Mutating a nanobody against an ArsR-family transcriptional regulator

The starting design is a 126-residue nanobody that rests mainly through its CDR3 loop on an ArsR-family transcriptional regulator from Aquificaceae, with a smaller contribution from CDR2. Every structure and outcome described here is computed, and none rests on a binding measurement.

Target sequence: MDCKELARIFYALSEPKRLCMVKLLLEREELCVCDFMRIFKESQPKISFHLKVLREAGLVTSQKRGKWNYYRLNKEAPVIPCVEKLLKDVKLEEKIQLEVKR

Starting nanobody: QVQLQESGGGLVQAGGSLRLSCAASGGTFPPGRMAWFRQAPGKAREFAAGINSPDGEIDYEDSVKGRFTISRDNAKNTMYLQMNSLKPEDTAVYYCAASLLAGGGKLSLEKFYDYWGKGTQVTVSS

Here is the predicted structure of the unmutated complex.
Amino acid sequence: MDCKELARIFYALSEPKRLCMVKLLLEREELCVCDFMRIFKESQPKISFHLKVLREAGLVTSQKRGKWNYYRLNKEAPVIPCVEKLLKDVKLEEKIQLEVKR
Amino acid sequence: QVQLQESGGGLVQAGGSLRLSCAASGGTFPPGRMAWFRQAPGKAREFAAGINSPDGEIDYEDSVKGRFTISRDNAKNTMYLQMNSLKPEDTAVYYCAASLLAGGGKLSLEKFYDYWGKGTQVTVSS
């Protein structure tokens, strides 16, 4: 991994919403675009943009099932163990937790 | 808050049929995934059947395949389990489980369901 690749990862994780998306995938293993739309109350284009940034940084992978794309953390990315450690004690905002359980 | 209410359990002779229902209320519906788990006396709770609403993915535990049919009626916010050719081994408390999210790992893993019913007893006599 070179500095350009690492910079792309830090850019992808510089957005609080994308950090929350990664935290959610750590907790739930896999989520569809539909789940993220519901959780964040955002349009599909906006959610897909964030997921694209994460995917292009190599942090997530996707699989289409039916009409929806499902996203998982990229277990093959060497940075994922480090990101997991950083996010271990991060707490999701109360409003996000309510949407997951509501 | 989501509440799940099972019904349709009871006593039936081997070879018979029962239809379980799980009515969901009190939340944003339809839930993204729902499942039936069962617990026989003295055994761990195990997966029986699950359904994912957005994609229509269905999964069955091998021992119930071909005998049980899971379905959903989203207009009534109700999931069903049609159980045919019942065996004494099917005797268990049957639990309805749900998540508002469509995602998660396998449909068969309990940790991906946030809401649980109180269960309904199914007893299959010889």

Numbering runs sequentially along each chain and follows no antibody scheme. In CDR3, Leu100 lies against target Arg38, and Leu101 sits among target Arg28, Leu31, Asp35, Ile39 and Val100. The backbone of Ala102 and Gly103 hydrogen-bonds to target Asp35, and that of Gly104 to the backbone of target Glu30. Binder Phe112 rests on target Arg28 and Glu29, binder Asp114 forms a salt bridge with that arginine, and binder Tyr115 reaches target Lys101 and Arg102. In CDR2, Asp55 hydrogen-bonds to target Tyr70 and Glu57 pairs with target Arg65. Each round is compared with the baseline, the best design up to that point.

Round 1 introduces L100T+A102M in CDR3, and predicted affinity rises. Where leucine only leaned on target Arg38, Thr100 hydrogen-bonds to it and to the backbone of target Val100 and Lys101. Met102 keeps the backbone bond to target Asp35 and extends onto target Cys32 and Cys34, a reasonable setting for a flexible, nonpolar side chain. Binder Asp55 also gains a salt bridge to target Arg65, while Leu101 leaves target Ile39. This round cannot divide the credit, and both mutations enter the baseline.

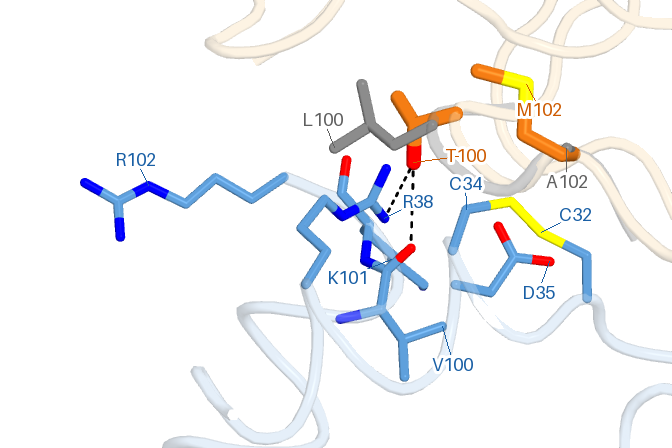
L100T+A102M near target Cys32, Cys34, Arg38 and Lys101, with old side chains gray, new ones orange and target residues blue. Throughout, dashed lines are the polar contacts of just the one model drawn; only those that persist from model to model count as bonds in the text.

In round 2, E57L+L101D is strongly disfavored by the calculation. No reliable pose emerges, so there are no new contacts to read. Binder Glu57 only grazes target Arg65 in the baseline, whereas Leu101 nestles against target Leu31, Val100 and Asp35. Placing a carboxylate among nonpolar groups and beside another acid is the likelier cause, though it is not tested alone. The baseline stands.

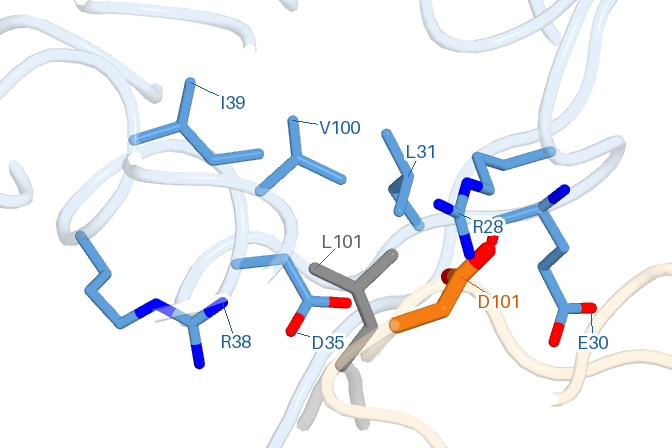
L101D, laid onto the earlier design's pose, among target Arg28, Leu31, Asp35 and Val100.

Round 3, F29Y+D55N, is predicted to improve binding. In CDR1, Tyr29 keeps the phenylalanine's contact with target Arg38 and adds target Arg102; an aromatic ring with a polar tip suits arginine neighbors. In CDR2, Asn55 stays against target Arg65 without the salt bridge. Binder Thr100 and Leu101 also shed some contacts, so the interface only partly explains the gain. Both mutations are carried forward.

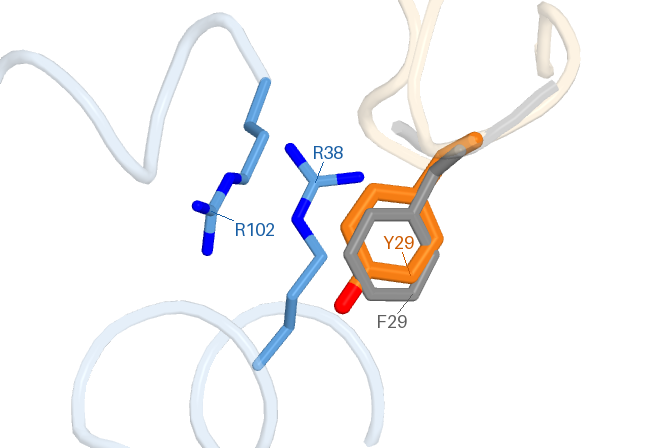
F29Y beside target Arg38 and Arg102.

With S99Y+D114E in round 4, predicted affinity falls sharply. Binder Tyr99 presses on target Arg28, which serine hardly reached, and Glu114 retains the salt bridge to it. However, binder Leu101 loses its contact with that arginine and Gly105 loses a backbone hydrogen bond to it. The larger side chains may crowd this spot and displace the loop. Neither is kept.

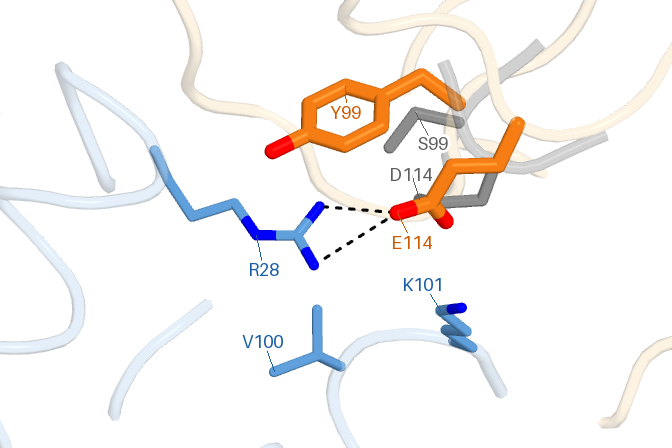
S99Y+D114E with target Arg28, Val100 and Lys101.

Round 5 tries S99Q, which leaves predicted binding essentially unchanged. Binder Gln99 is long enough to hydrogen-bond to target Arg28, and Phe112 adds a backbone bond to the same residue. The extra bonds bring no evident benefit, and Ser99 stays.

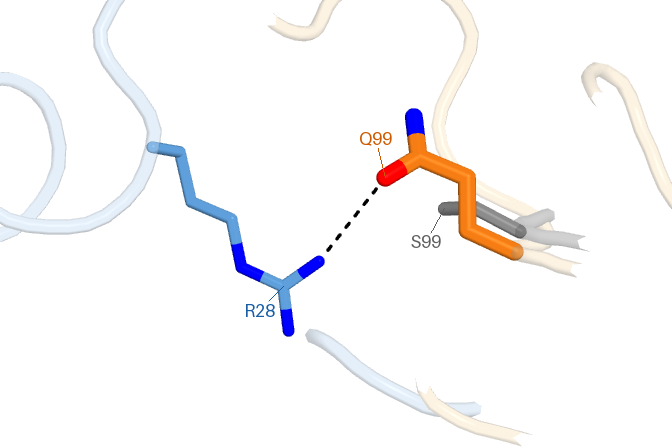
S99Q next to target Arg28.

T100I, in round 6, is expected to hurt. Isoleucine is branched like threonine but has no hydroxyl. It keeps the binder's backbone bond to target Arg38 and fits against target Val100, Lys101 and Arg102, yet the other hydrogen bonds, to Arg38 and the Lys101 backbone, disappear. Nonpolar contact seems a poor substitute, and the baseline retains Thr100.

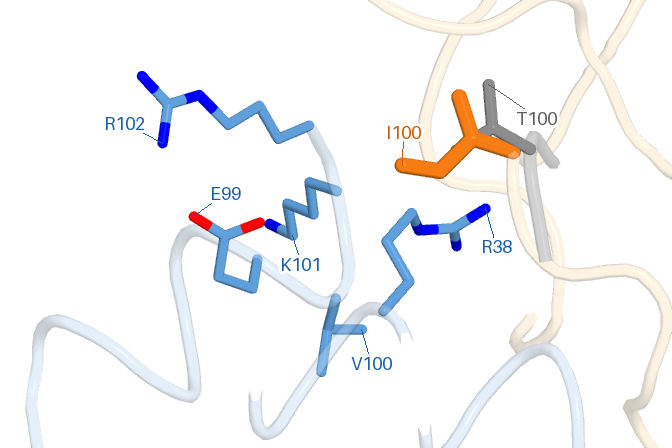
T100I among target Arg38, Val100, Lys101 and Arg102.

Round 7 makes G103A, and the calculation is indifferent to it. Binder Ala103 preserves the backbone bond to target Asp35, and its methyl group meets target Glu30, Leu31 and Tyr70. There appears to be room for a small side chain but no reward for filling it, so Gly103 remains.

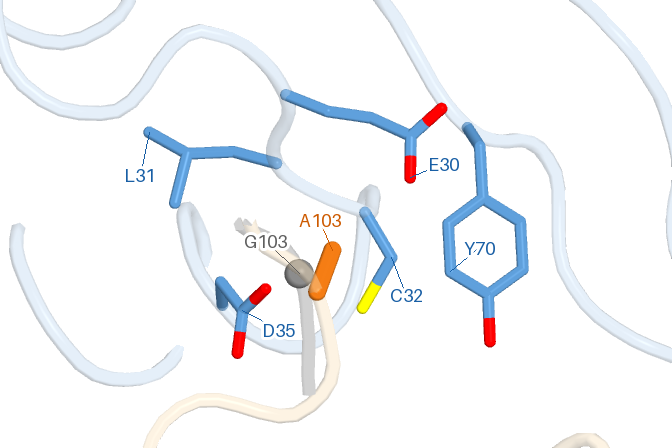
G103A near target Glu30, Leu31, Asp35 and Tyr70.

In round 8, T100L is predicted to bind much more weakly. Restoring the original leucine removes the same hydrogen bonds as isoleucine did, and binder Thr28 and Tyr29 also lose touch with target Arg102. This suggests that threonine helps position the end of the target chain against CDR1, and that it contributed to the gain in round 1. The baseline is unchanged.

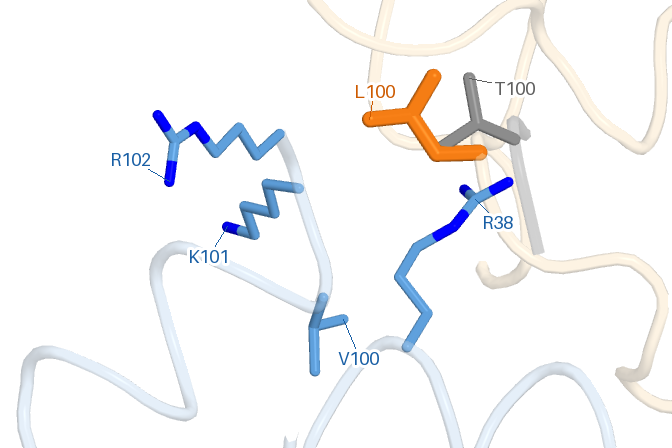
T100L with target Arg38, Lys101 and Arg102.

Round 9 brings N55K in CDR2, which is favored by the calculation. Asparagine merely rested on target Arg65. Lys55 forms a salt bridge with target Glu30, lies along Arg65 and Tyr70, and hydrogen-bonds to Arg65 through its backbone. Its charge comes close to target Arg65 and Arg72, but reaching the acid apparently outweighs that repulsion. Lys55 joins the baseline.

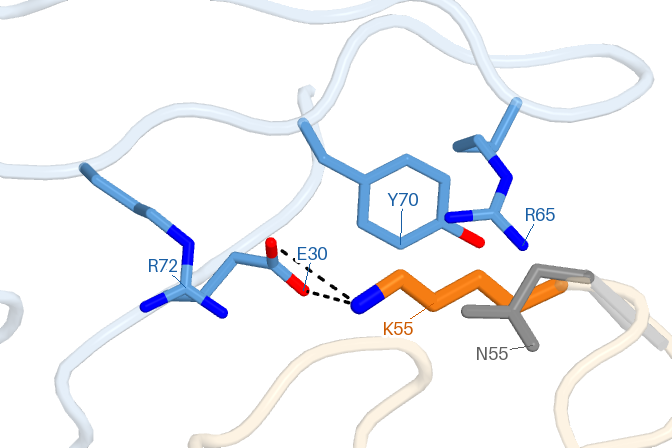
N55K among target Glu30, Arg65, Tyr70 and Arg72.

For T100E in round 10, the prediction is a large loss of affinity. An acid might seem suited to target Arg38, Lys101 and Arg102, but binder Glu100 forms no salt bridge and keeps only the backbone bond to Arg38. CDR1 again loses target Arg102. Polarity alone seems insufficient, probably because the site calls for a short hydrogen-bond donor. Thr100 is retained.

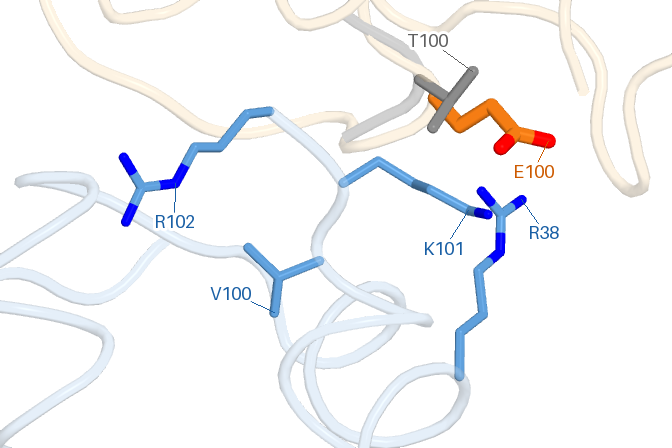
T100E near target Arg38, Lys101 and Arg102.

Round 11 combines T100L+G104N and is predicted to impair binding. Binder Asn104 keeps the backbone pairing with target Glu30 and adds a hydrogen bond to target Arg28. Leu100 again gives up threonine's side-chain bonds, and CDR1 parts from target Arg102. The drop is smaller than in round 8, but the baseline differs, so asparagine cannot be credited. Both are dropped.

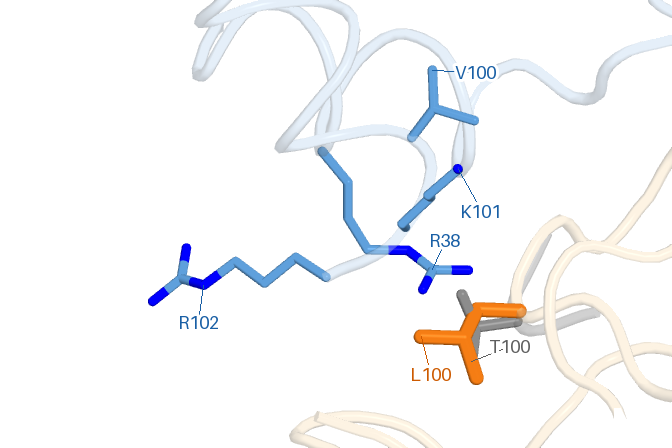
T100L beside target Arg38, Val100, Lys101 and Arg102.

G103V+G105A, in round 12, is expected to hurt badly, and the variant has no dependable pose. In the baseline these binder glycines bond through their backbone to target Asp35 and Arg28, respectively. Valine may overfill the space that accepted alanine, or position 105 may need glycine's conformational freedom. The two cannot be separated here, and both glycines stay.

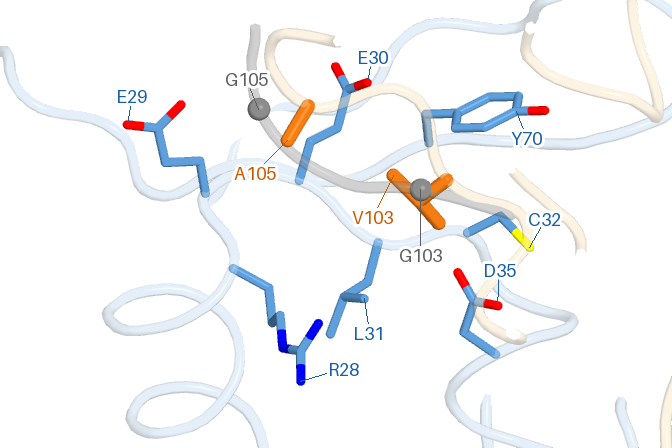
G103V+G105A with target Arg28, Glu30, Leu31 and Asp35.

In round 13, Y29H+D114E lowers predicted affinity steeply. Binder His29 still contacts target Arg38 but not Arg102, and Glu114 keeps the salt bridge to target Arg28 while leaving Lys101. Farther away, binder Lys55 loses its bonds to target Glu30 and Arg65, although Glu57 pairs with Arg65. D114E has now appeared in two large declines, which makes it suspect without isolating it. The baseline holds.

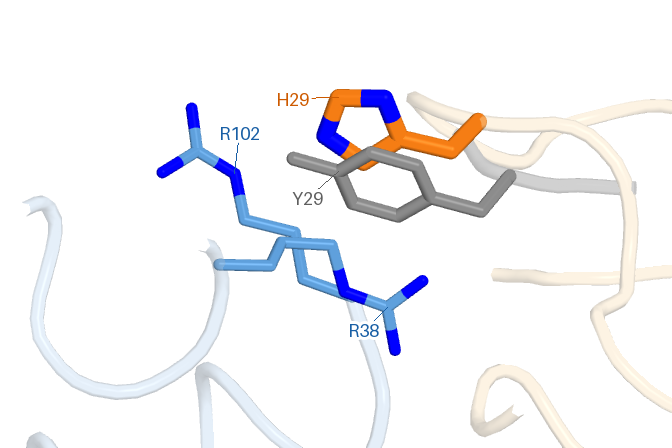
Y29H beside target Arg38 and Arg102.

Round 14 tests G104K+G105R, and the calculation disfavors it heavily. The target's Glu29 and Glu30 are nearby, yet neither new side chain forms a salt bridge. Binder Arg105 bonds to the target backbone at Arg28 and Glu30, while Lys104 ends up against the like-charged target Arg65. Binder Lys55 loses its Glu30 salt bridge, perhaps pushed away by the added positive charge. Neither mutation is adopted.

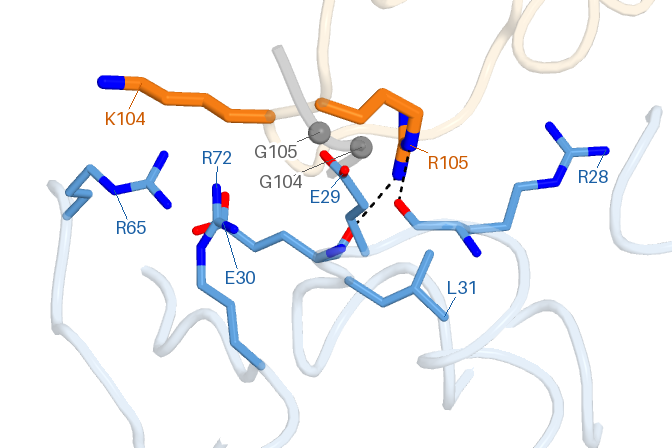
G104K+G105R near target Arg28, Glu29, Glu30 and Arg65.

Round 15 repeats T100I, now with Lys55 present, and it is predicted to bind more weakly. Binder Ile100 touches target Val100, Lys101 and Arg102 but makes none of threonine's hydrogen bonds, and CDR1 loses Arg102. The preference for the hydroxyl thus seems to hold in both backgrounds, and Thr100 stays.

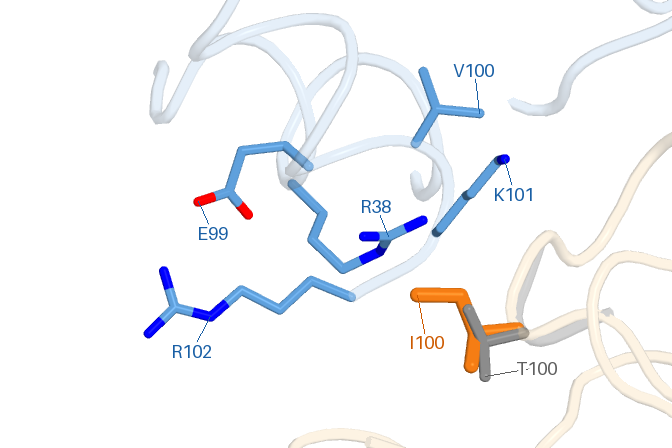
T100I with target Arg38, Val100, Lys101 and Arg102.

With M102R+G104R in round 16, predicted affinity falls. Binder Arg102 keeps methionine's contacts with target Cys32, Cys34 and Asp35. Binder Arg104, like the lysine tried there, approaches target Arg65, and Lys55 again loses its salt bridge to target Glu30. The repeated pattern points toward positive charge at position 104, though the other mutation may contribute. The baseline is kept.

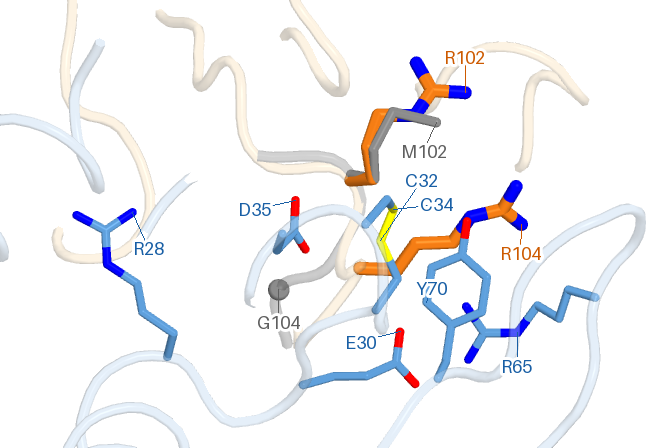
M102R+G104R among target Glu30, Cys32, Cys34 and Arg65.

M102F, in round 17, is predicted to impair binding. Binder Phe102 still covers target Cys32 and Cys34 and also reaches Trp68, while binder Lys55 loses its backbone bond to target Arg65. The local contacts do not explain the decline, though a rigid ring may fit less easily than methionine. Met102 remains.

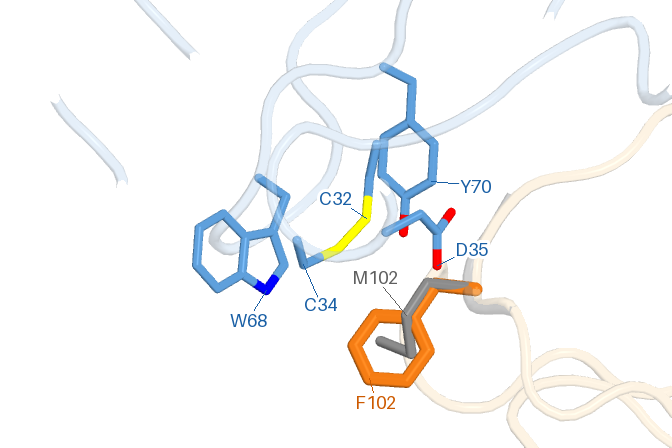
M102F near target Cys32, Cys34 and Trp68.

Round 18 makes M102A, which is disfavored by the calculation. Binder Ala102 keeps the backbone bond to target Asp35 and touches Tyr70, but no longer covers the two cysteines, and Lys55 again loses its backbone bond to target Arg65. This reversion suggests that methionine also contributed in round 1, and it is retained.

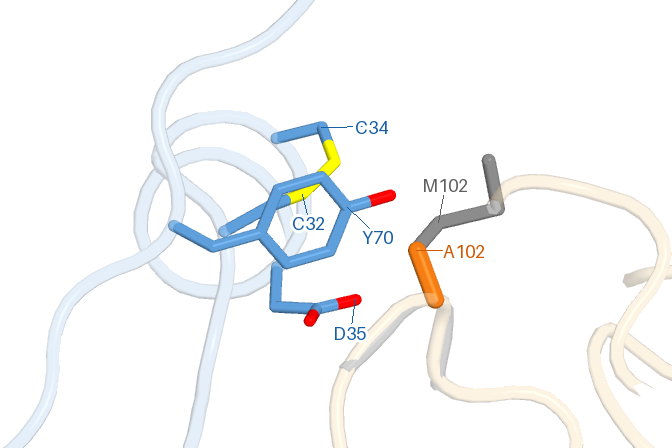
M102A with target Cys32, Cys34, Asp35 and Tyr70.

The best design overall is the baseline from round 9, carrying F29Y+D55K+L100T+A102M relative to the start. It is predicted to bind far more tightly than the starting nanobody, and its interface is modelled with confidence.

Final nanobody: QVQLQESGGGLVQAGGSLRLSCAASGGTYPPGRMAWFRQAPGKAREFAAGINSPKGEIDYEDSVKGRFTISRDNAKNTMYLQMNSLKPEDTAVYYCAASTLMGGGKLSLEKFYDYWGKGTQVTVSS

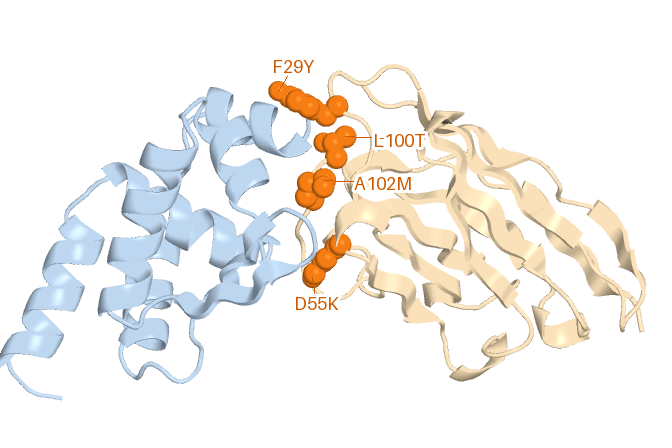
The final complex, with the target pale blue, the binder pale orange and side chains that differ from the start as orange spheres.

Against this target, the predictions favor a CDR3 that satisfies backbone hydrogen bonds with closely fitted side chains. The clearest preference is for threonine at binder position 100, bonding to target Arg38 and the backbone of Lys101 and Arg102; isoleucine, leucine and glutamate all fare worse. At position 102, flexible methionine over target Cys32 and Cys34 is preferred to alanine or phenylalanine. In CDR2, lysine at 55 is favored over asparagine, apparently because it reaches target Glu30.

On evidence from paired mutations only, the predictions also favor keeping nonpolar Leu101 against target Leu31 and Val100, Tyr29 against target Arg38 and Arg102, and the short acid Asp114 on target Arg28. Glycines at binder positions 103 to 105 supply backbone bonds to target Asp35, Glu30 and Arg28, with alanine tolerated at 103. The changes to avoid are those seen in variants with lower predicted affinity: an acid at 101, a bulky ring at 99, larger residues at 103 and 105 together, and positive charge at 104 near target Arg65. Additional contacts alone do not reliably raise predicted affinity, especially when existing bonds are lost to make them.